# Mutating a helical minibinder against a SiaC family protein

## The starting interface

The target is a SiaC family regulatory phosphoprotein domain-containing protein from Persicobacteraceae, possibly just one domain of it. The starting design is a 63-residue minibinder.

Target sequence: MNDFYLKATAKTPEVRFESESGNFLFEGRSILENSVDFYKPLNEWLDSFLEVPTPKIHMDVKFEYFNTSSSKCLVEILRKLEKAHMSGKTKVHVDWYYEEEDEDMLDSGEDFRQIVNFPVQLCMMDDNY

Starting binder sequence: DEEKERIKEEAMEELKEIYEEFMAEIEESSDGEERERRKRALRRLYRLLMITTYYDLLKKLYP

Structure prediction before any mutation:
């Protein structure tokens, strides 16, 4: 099964979900008014991948910013990962990145960490040159 | 006022399934103080999503 890759734009993140490694990445900004259409192909890819997932999934979430429409899509993705984790098909780990000054991103990550059953690590990002 | 109530109901409907699925899982997979902490986090997230969803919908009507 092929990898899922989308190149970043000013309003959409880079998305790289690697089918052989189980390494997943979101990076950049997610600010489209209609994020459902943007994330729909990823959700379809993810549904197929999770039929027979890698033994481990590691996802890096490096959003600079995301809007409410994107938040709903992200929550749906995290729920799919949680079901797979709890079923024993895979072991999910998420690194949630936030910039030192970004209290909103940190608070969001903390809430997700409490809500989901898989480990979420909050990673401060202060080394952008 | 009727328009604002309709917008609030629309925001609630958009978020309902996600909230109920997570809440059911939290209740099934945890107990005691852990369950209560996770419920508080979910309710906090839901309130934030409701507020932003409401204002996003409102902004489409009154740019």
């Amino acid at each position: 099964m092929n990898d899922f890759y989308l190149k970043a734009t000013a309003k959409t993140p880079e998305v790289r979900f690697e089918s052989e490694s189980g390494n997943f990445l979101f990076e950049g900004r997610s600010i489209l008014e209609n994020s459902v259409d943007f994330y729909k192909p990823l959700n379809e890819w993810l549904d197929s991948f999770l039929e027979v997932p890698t033994p481990k999934i590691h996802m890096d979430v490096k959003f600079e910013y995301f809007n409410t429409s994107s938040s709903k899509c992200l929550v749906e993705i995290l729920r799919k990962l949680e079901k797979a984790h709890m079923s024993g098909k895979t072991k999910v780990h998420v690194d949630w990145y936030y910039e030192e000054e970004d209290e909103d991103m940190l608070d969001s990550g903390e809430d997700f960490r409490q809500i989901v059953n898989f480990p979420v690590q909050l990673c401060m990002m202060d080394d952008n040159y | 006022d009727e328009e604002k109530e309709r917008i609030k109901e629309e925001a609630m409907e958009e978020l309902k399934e996600i909230y109920e699925e997570f809440m059911a899982e939290i209740e099934e997979s945890s107990d005691g103080e852990e369950r209560e902490r996770r419920k508080r986090a979910l309710r906090r997230l839901y309130r934030l999503l409701m507020i932003t969803t409401y204002y996003d919908l409102l902004k489409k009507l009154y740019p």

Every structure and every statement about binding here comes from computational prediction, not measurement.

The binder lays two helices across a mostly helical face of the target. Its Ile18, Phe22, Leu42 and Leu45 cover a nonpolar patch made by target Val75, Phe112 and Ile115. Around the patch, binder Glu14, Glu21 and Arg44 form salt bridges with target Lys72, Arg79 and Asp111, respectively. Binder Arg38 hydrogen-bonds to the target backbone at Gln114 and Ile115, and binder Thr52 to target Thr68.

Each mutant is made from, and compared with, the best design so far, called the current lead.

## Helix 1 and the surface around target Val75

The first mutant combines E25N with L49M and is predicted to strengthen binding greatly. Binder Glu25 lay against target Met86 and hydrogen-bonded to Asn117; the shorter, neutral Asn25 bonds to target Glu82 instead, plausibly a better neighbor for an amide than for another acid. Binder Leu49 only grazed target Thr68 and Ser71, whereas flexible Met49 settles against Lys72 and Val75. Either mutation could drive the gain, and both enter the current lead.

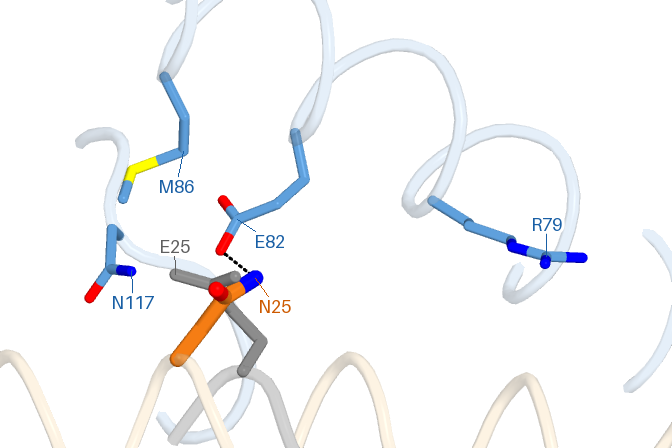
E25N near target Arg79, Glu82, Met86 and Asn117, with the old side chain gray, the new one orange and target residues blue. Here and below, any dashes link polar atoms that lie close in one sampled model; a bond that most other predictions lack is treated as absent in the text.

With E21D and I26R, predicted affinity falls sharply. Binder Asp21 keeps the charge of Glu21 but is a carbon shorter, and the salt bridge to target Arg79 is gone. Binder Ile26 brushed target Gln114 and Ile115, while Arg26 finds no lasting partner. The whole binder docks differently, so neither loss can be singled out.

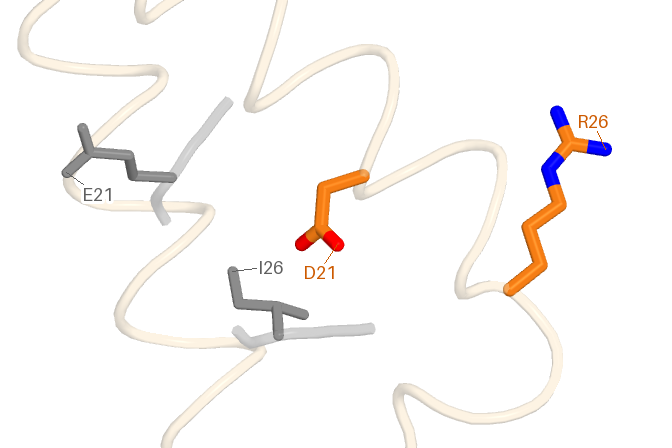
E21D and I26R, with the old binder laid onto the new pose and no target residue close enough to draw.

F22L together with M49L ranks worse. Binder Leu22 retains the phenylalanine's contacts with target Arg79 and Ile115 but loses Val75, suggesting that the larger ring fills this site better. The restored Leu49 now reaches target Ser71, Lys72 and Val75, so lost contact at that position is not an obvious explanation. Binder Thr52 also gives up its hydrogen bond to target Thr68.

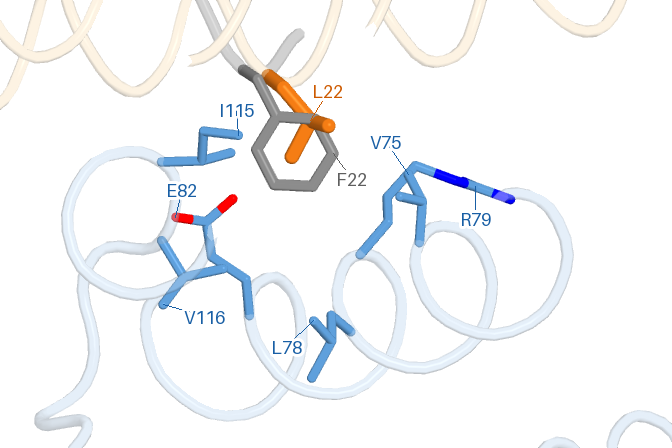
F22L among target Val75, Leu78, Arg79, Glu82, Ile115 and Val116.

The calculation disfavors M12F with N25F. The binder adopts another pose, in which its previously uninvolved position 12 rests a phenylalanine against target Lys72. Binder Phe25 cannot reproduce the side-chain hydrogen bond from Asn25 to target Glu82 and has no persistent contact. The added aromatic surface apparently does not compensate.

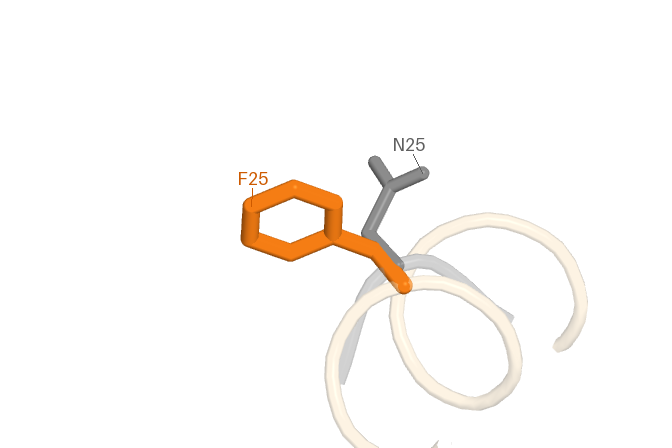
N25F, with the old binder laid onto the new pose and no target residue within drawing range.

Pairing I26Y with M49N is predicted to weaken binding severely. Binder Tyr26 adds bulk where isoleucine skimmed target Gln114 and Ile115, and Asn49 puts a short polar group where methionine covered target Lys72 and Val75. Losing that nonpolar cover could be costly, but the mutant cannot be placed reliably enough to read its contacts.

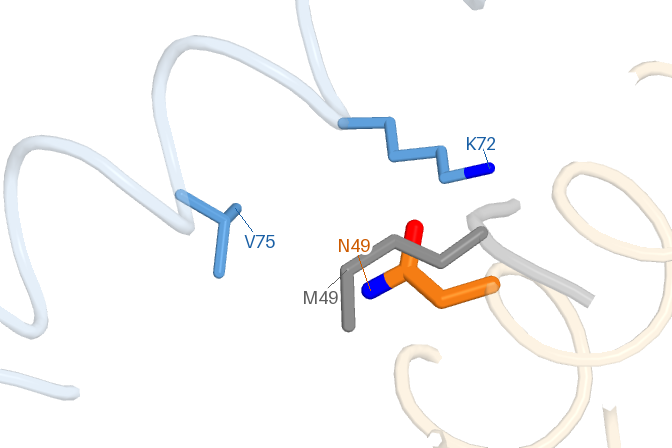
M49N beside target Lys72 and Val75, with the mutant laid onto the earlier design's pose.

## Helix 2 and the patch around target Ile115

N25Q plus L45A ranks far worse. Binder Leu45 sat against target Asp111, Phe112 and Ile115, and alanine's methyl group is probably too small to fill that space. Binder Gln25 lengthens the amide that bonded to target Glu82. The binder shifts to a different placement, with neither new residue holding onto the target.

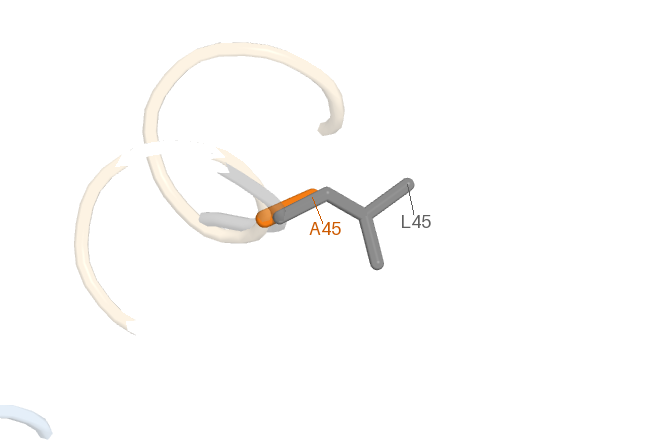
L45A, with the old binder laid onto the new pose and no target residue near enough to show.

Predicted affinity falls with R37H and L45P. Binder Arg37 leaned on target Gln114, and Leu45 on the Phe112 and Ile115 patch; in the altered pose, neither replacement engages the target. Proline lacks a backbone NH, so it may disturb helix 2 as well as removing the leucine's bulk.

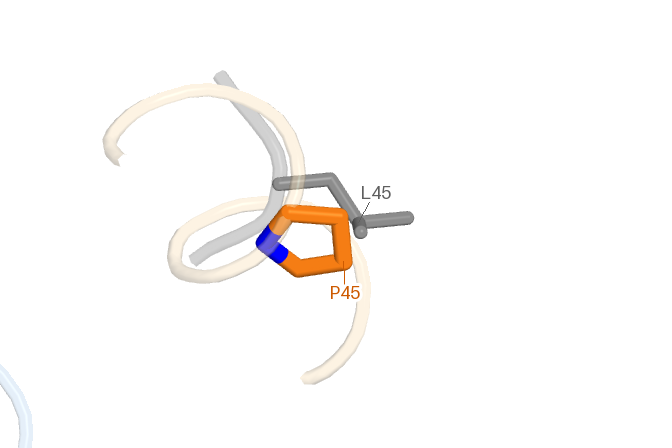
L45P, with the old binder laid onto the new pose and no target residue close by.

The mutant carrying I26R and L45S is strongly disfavored. Small, polar serine is a poor chemical match for the hydrophobic surface that binder Leu45 covered, and Arg26 again loses the isoleucine's light touch on the target. The binder reorients, leaving both positions without stable contacts. Because I26R also appeared in another much poorer mutant, Ser45 cannot take the blame alone.

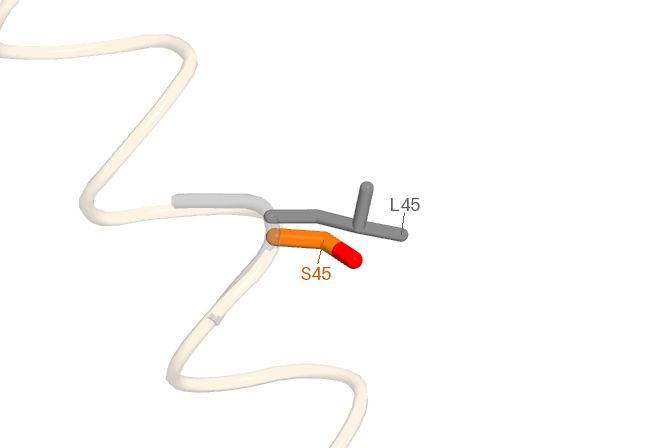
L45S, with the old binder laid onto the new pose and no target residue in range.

For R37T with A41I, the calculation predicts much weaker binding. Binder Ala41 fitted against target Asp111 and Gln114, with Arg37 also touching Gln114. The binding mode changes and both positions disengage. Isoleucine may be too bulky for so close an approach, and both new residues are beta-branched, which helices tolerate less well.

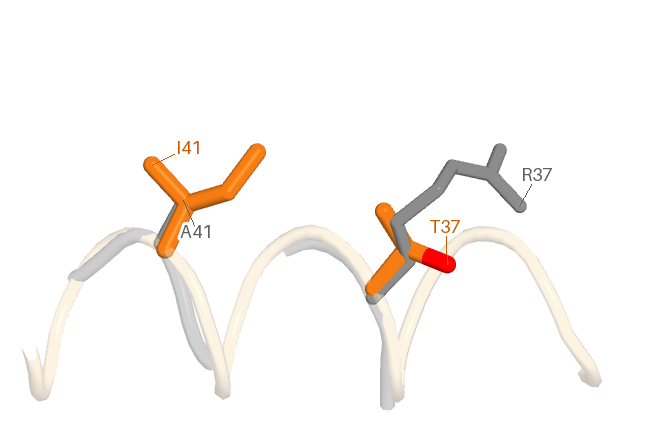
A41I and R37T, with the old binder laid onto the new pose and no target residue near enough to draw.

## The charged rim

L15E with R44H leaves predicted affinity about the same. Binder Glu15 turns a glancing contact with target Lys72 into a salt bridge, although it also approaches the like-charged target Glu76. Binder His44 only skims target Asp111, which arginine held in a salt bridge, and Thr52 trades its hydrogen bond to target Thr68 for contact with Lys72. Gains and losses may cancel, and the current lead is kept.

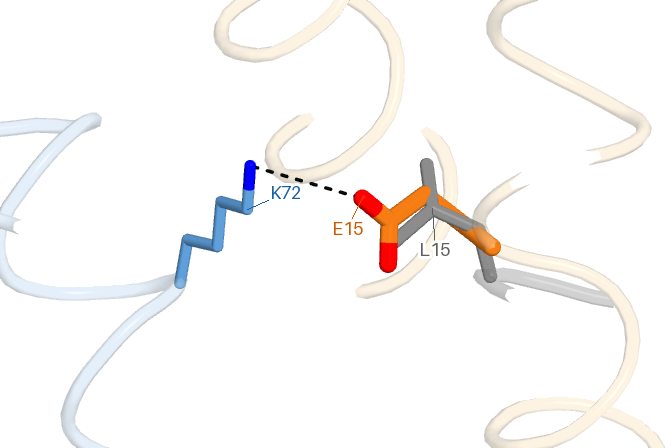
L15E next to target Lys72.

E21Y and L42Y together rank far worse. The first removes the binder acid paired with target Arg79; the second puts a large ring with a hydroxyl where leucine met target Ile115. Lost charge pairing and crowding are both possible causes, but the predicted placement is too uncertain to tell.

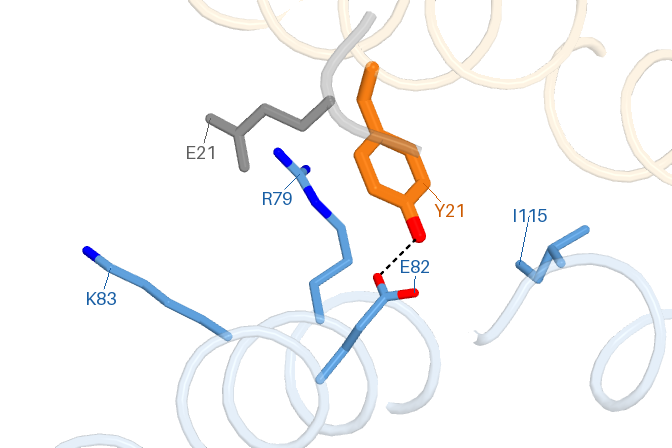
E21Y with target Arg79, Glu82, Lys83 and Ile115.

Combining E21K and A41E is predicted to weaken binding. In the original orientation, binder Lys21 would face the positive target Arg79, and binder Glu41 would crowd the negative target Asp111. Such repulsion could explain why the binder sits differently, with neither residue keeping a contact.

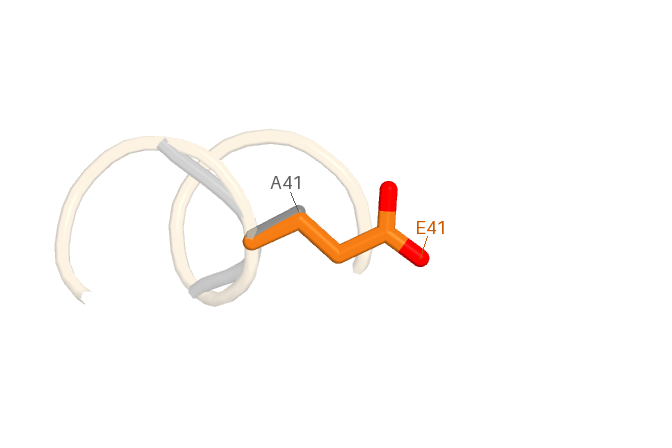
A41E, with the old binder laid onto the new pose and no target residue close enough to show.

The calculation favors D56E with K59R. Binder Asp56 merely brushed target Glu33, while the longer Glu56 reaches a salt bridge with target Lys72. Binder Arg59 largely loses the lysine's pairing with target Glu33, but binder Glu14 and Glu17 gain salt bridges to target Lys72 and Arg79. Better pairing with these basic residues is a likely explanation, though the mutations are not tested separately. Both are carried forward.

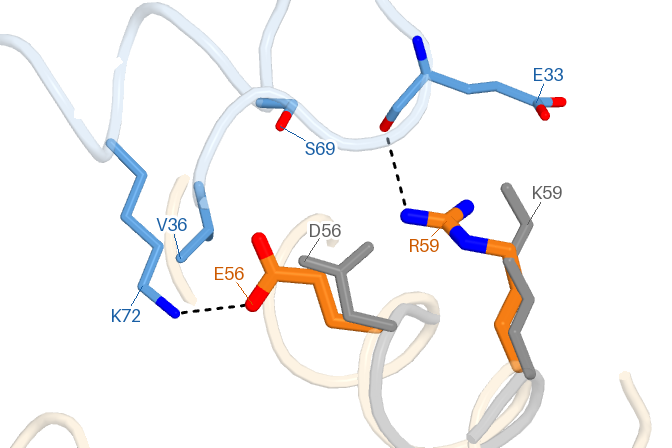
D56E and K59R with target Glu33, Val36, Ser69 and Lys72.

## The two ends of the interface and the core between them

Predicted affinity rises with S29T and T52A. Binder Thr29 keeps the serine's hydrogen bond to target Asn117 and adds packing there. Binder Ala52 gives up the threonine's bond to target Thr68 and contact with Ser69, nestling against Thr68 and Lys72 instead. Binder Phe22, Ile51 and Glu56 gain contacts with target Glu82, Thr68 and Val36, respectively, while the Glu14 and Glu17 salt bridges disappear. A closer fit seems to outweigh the lost polar links, and this mutant becomes the current lead.

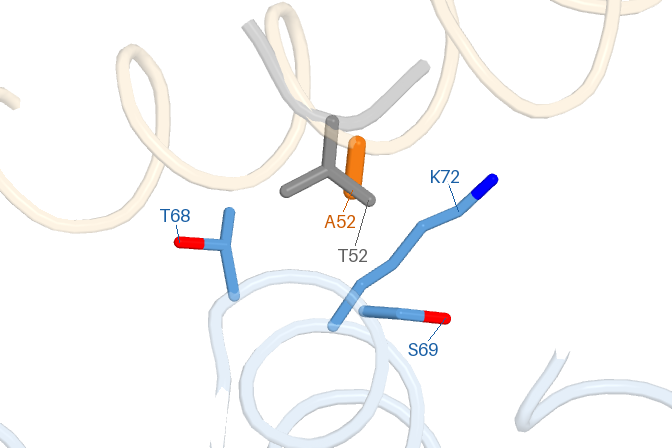
T52A beside target Thr68, Ser69 and Lys72.

F22A with R38A ranks far below the current lead. Binder Phe22 spanned target Val75, Arg79, Glu82 and Ile115, while Arg38 hydrogen-bonded to target Asn117 and the backbone of Gln114 and Val116. The alanines retain none of this and the binder moves, probably because a nonpolar anchor and a polar one vanish together.

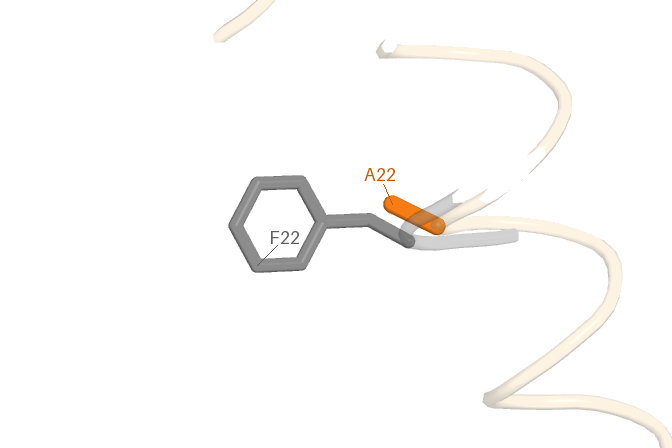
F22A, with the old binder laid onto the new pose and no target residue within range.

M49Q and A52R are predicted to weaken binding greatly. Polar Gln49 loses the binder methionine's hold on target Lys72 and Val75. Binder Arg52 forms a salt bridge with target Asp111 and touches Ile115, but in a rearranged complex. A long cation probably suits the original spot beside target Thr68 and Lys72 poorly, and a new salt bridge need not mean a better design.

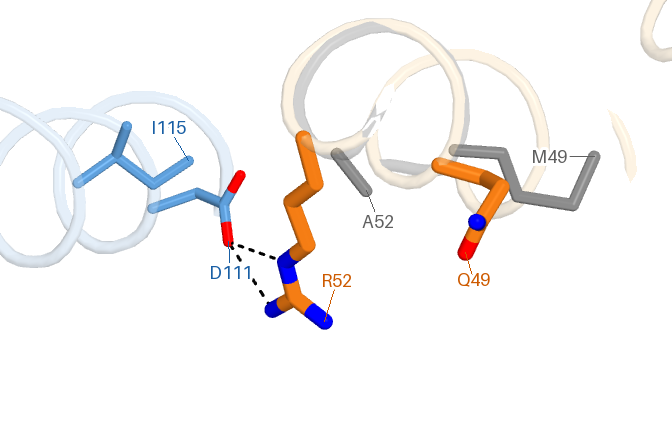
A52R and M49Q with target Asp111 and Ile115, the old binder laid onto the new pose.

Predicted affinity drops steeply for F22K with L45F. Both binder positions flanked target Ile115, and both lose contact as the pose changes. Lys22 would bring positive charge to a largely nonpolar site beside target Arg79. Phe45 stays hydrophobic but may be the wrong shape, a possibility this pairing cannot settle.

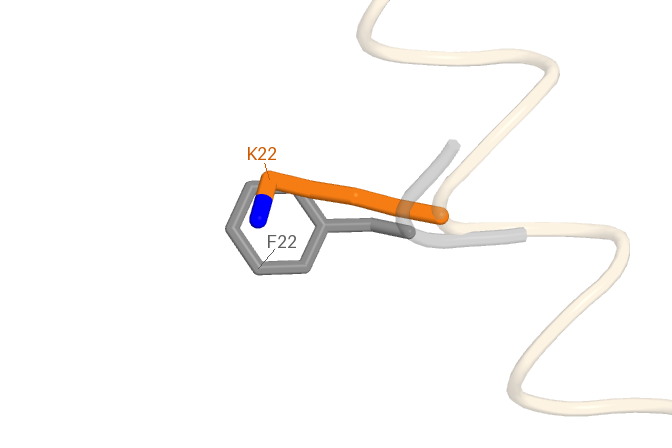
F22K, with the old binder laid onto the new pose and no target residue near enough to draw.

R44P with E56Q is heavily disfavored. Binder Pro44 scarcely reaches target Asp111, the arginine's salt-bridge partner. Binder Gln56 still touches target Val36 but holds Lys72 by a neutral hydrogen bond rather than a salt bridge, while binder Glu14 regains that lysine. Since losing the Asp111 bridge was tolerated in the R44H mutant, helix strain from proline or the lost charge at position 56 may matter more.

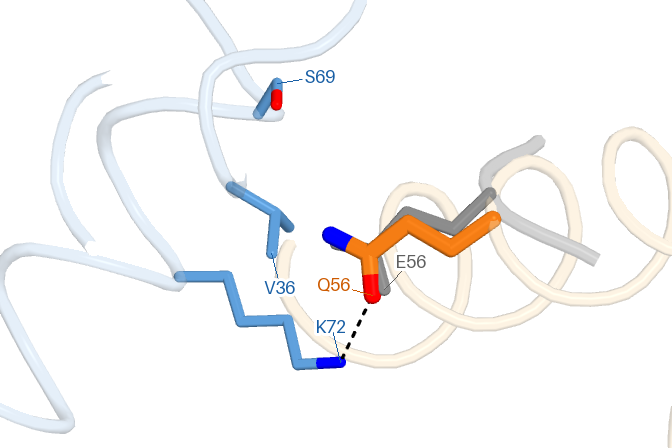
E56Q with target Val36, Ser69 and Lys72.

The combination of L15M and R38E ranks far worse. Binder Leu15 had only a marginal contact with target Lys72, which Met15 loses. Glutamate cannot donate the hydrogen bonds that binder Arg38 made to the target backbone, making R38E the likelier cause. The binder docks in another way, with neither residue engaged.

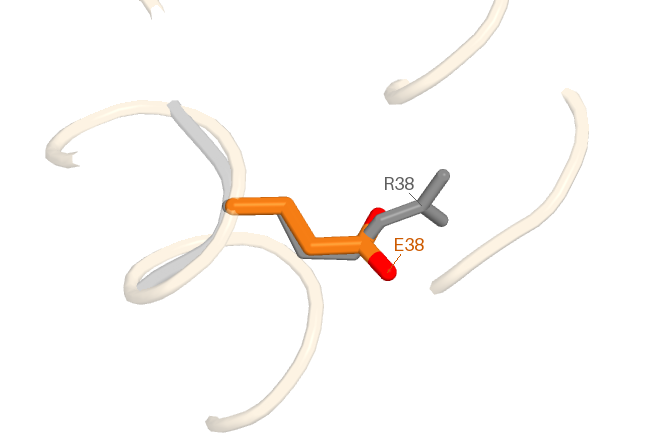
R38E, with the old binder laid onto the new pose and no target residue close by.

## What the target wants from a binder

The best design carries E25N, S29T, L49M, T52A, D56E and K59R. It ranks far better than the start, and its interface is predicted with confidence.

Final binder sequence: DEEKERIKEEAMEELKEIYEEFMANIEETSDGEERERRKRALRRLYRLMMIATYYELLRKLYP

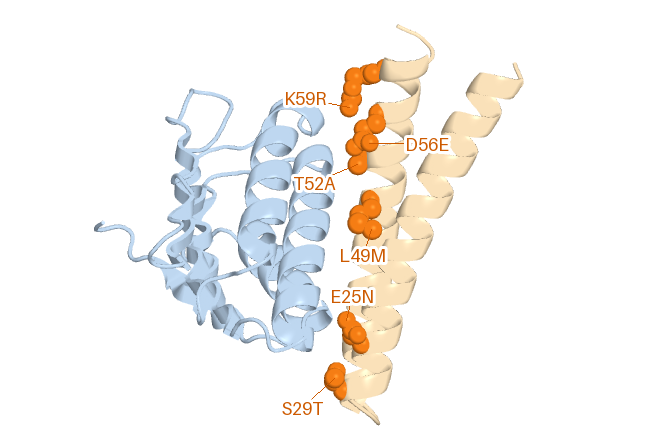
The final complex, with the target pale blue, the binder pale orange and side chains that differ from the start as orange spheres.

Mutations came in pairs, so these preferences are inferences. The predictions favor a hydrophobic center over target Val75, Phe112 and Ile115: an aromatic ring at binder position 22, leucines at 42 and 45, and methionine at 49. Alanines at binder positions 41 and 52 appear to let helix 2 lie close to the target.

Around that center, the predictions favor polar groups with the right charge and reach. Binder Glu21 pairs with target Arg79 and Lys83, and binder Glu56 with target Lys72. Binder Arg38 donates hydrogen bonds to the target backbone at Gln114 and Val116, while Asn25 and Thr29 bond to target Glu82 and Asn117. The bridge from binder Arg44 to target Asp111 looks more negotiable.

The calculation disfavors mutants that shrink the binder's central side chains or make them polar, add bulk at 26, 41, 42 or 52, or place proline within helix 2. It likewise disfavors those that take away the glutamate at 21 or the arginine at 38.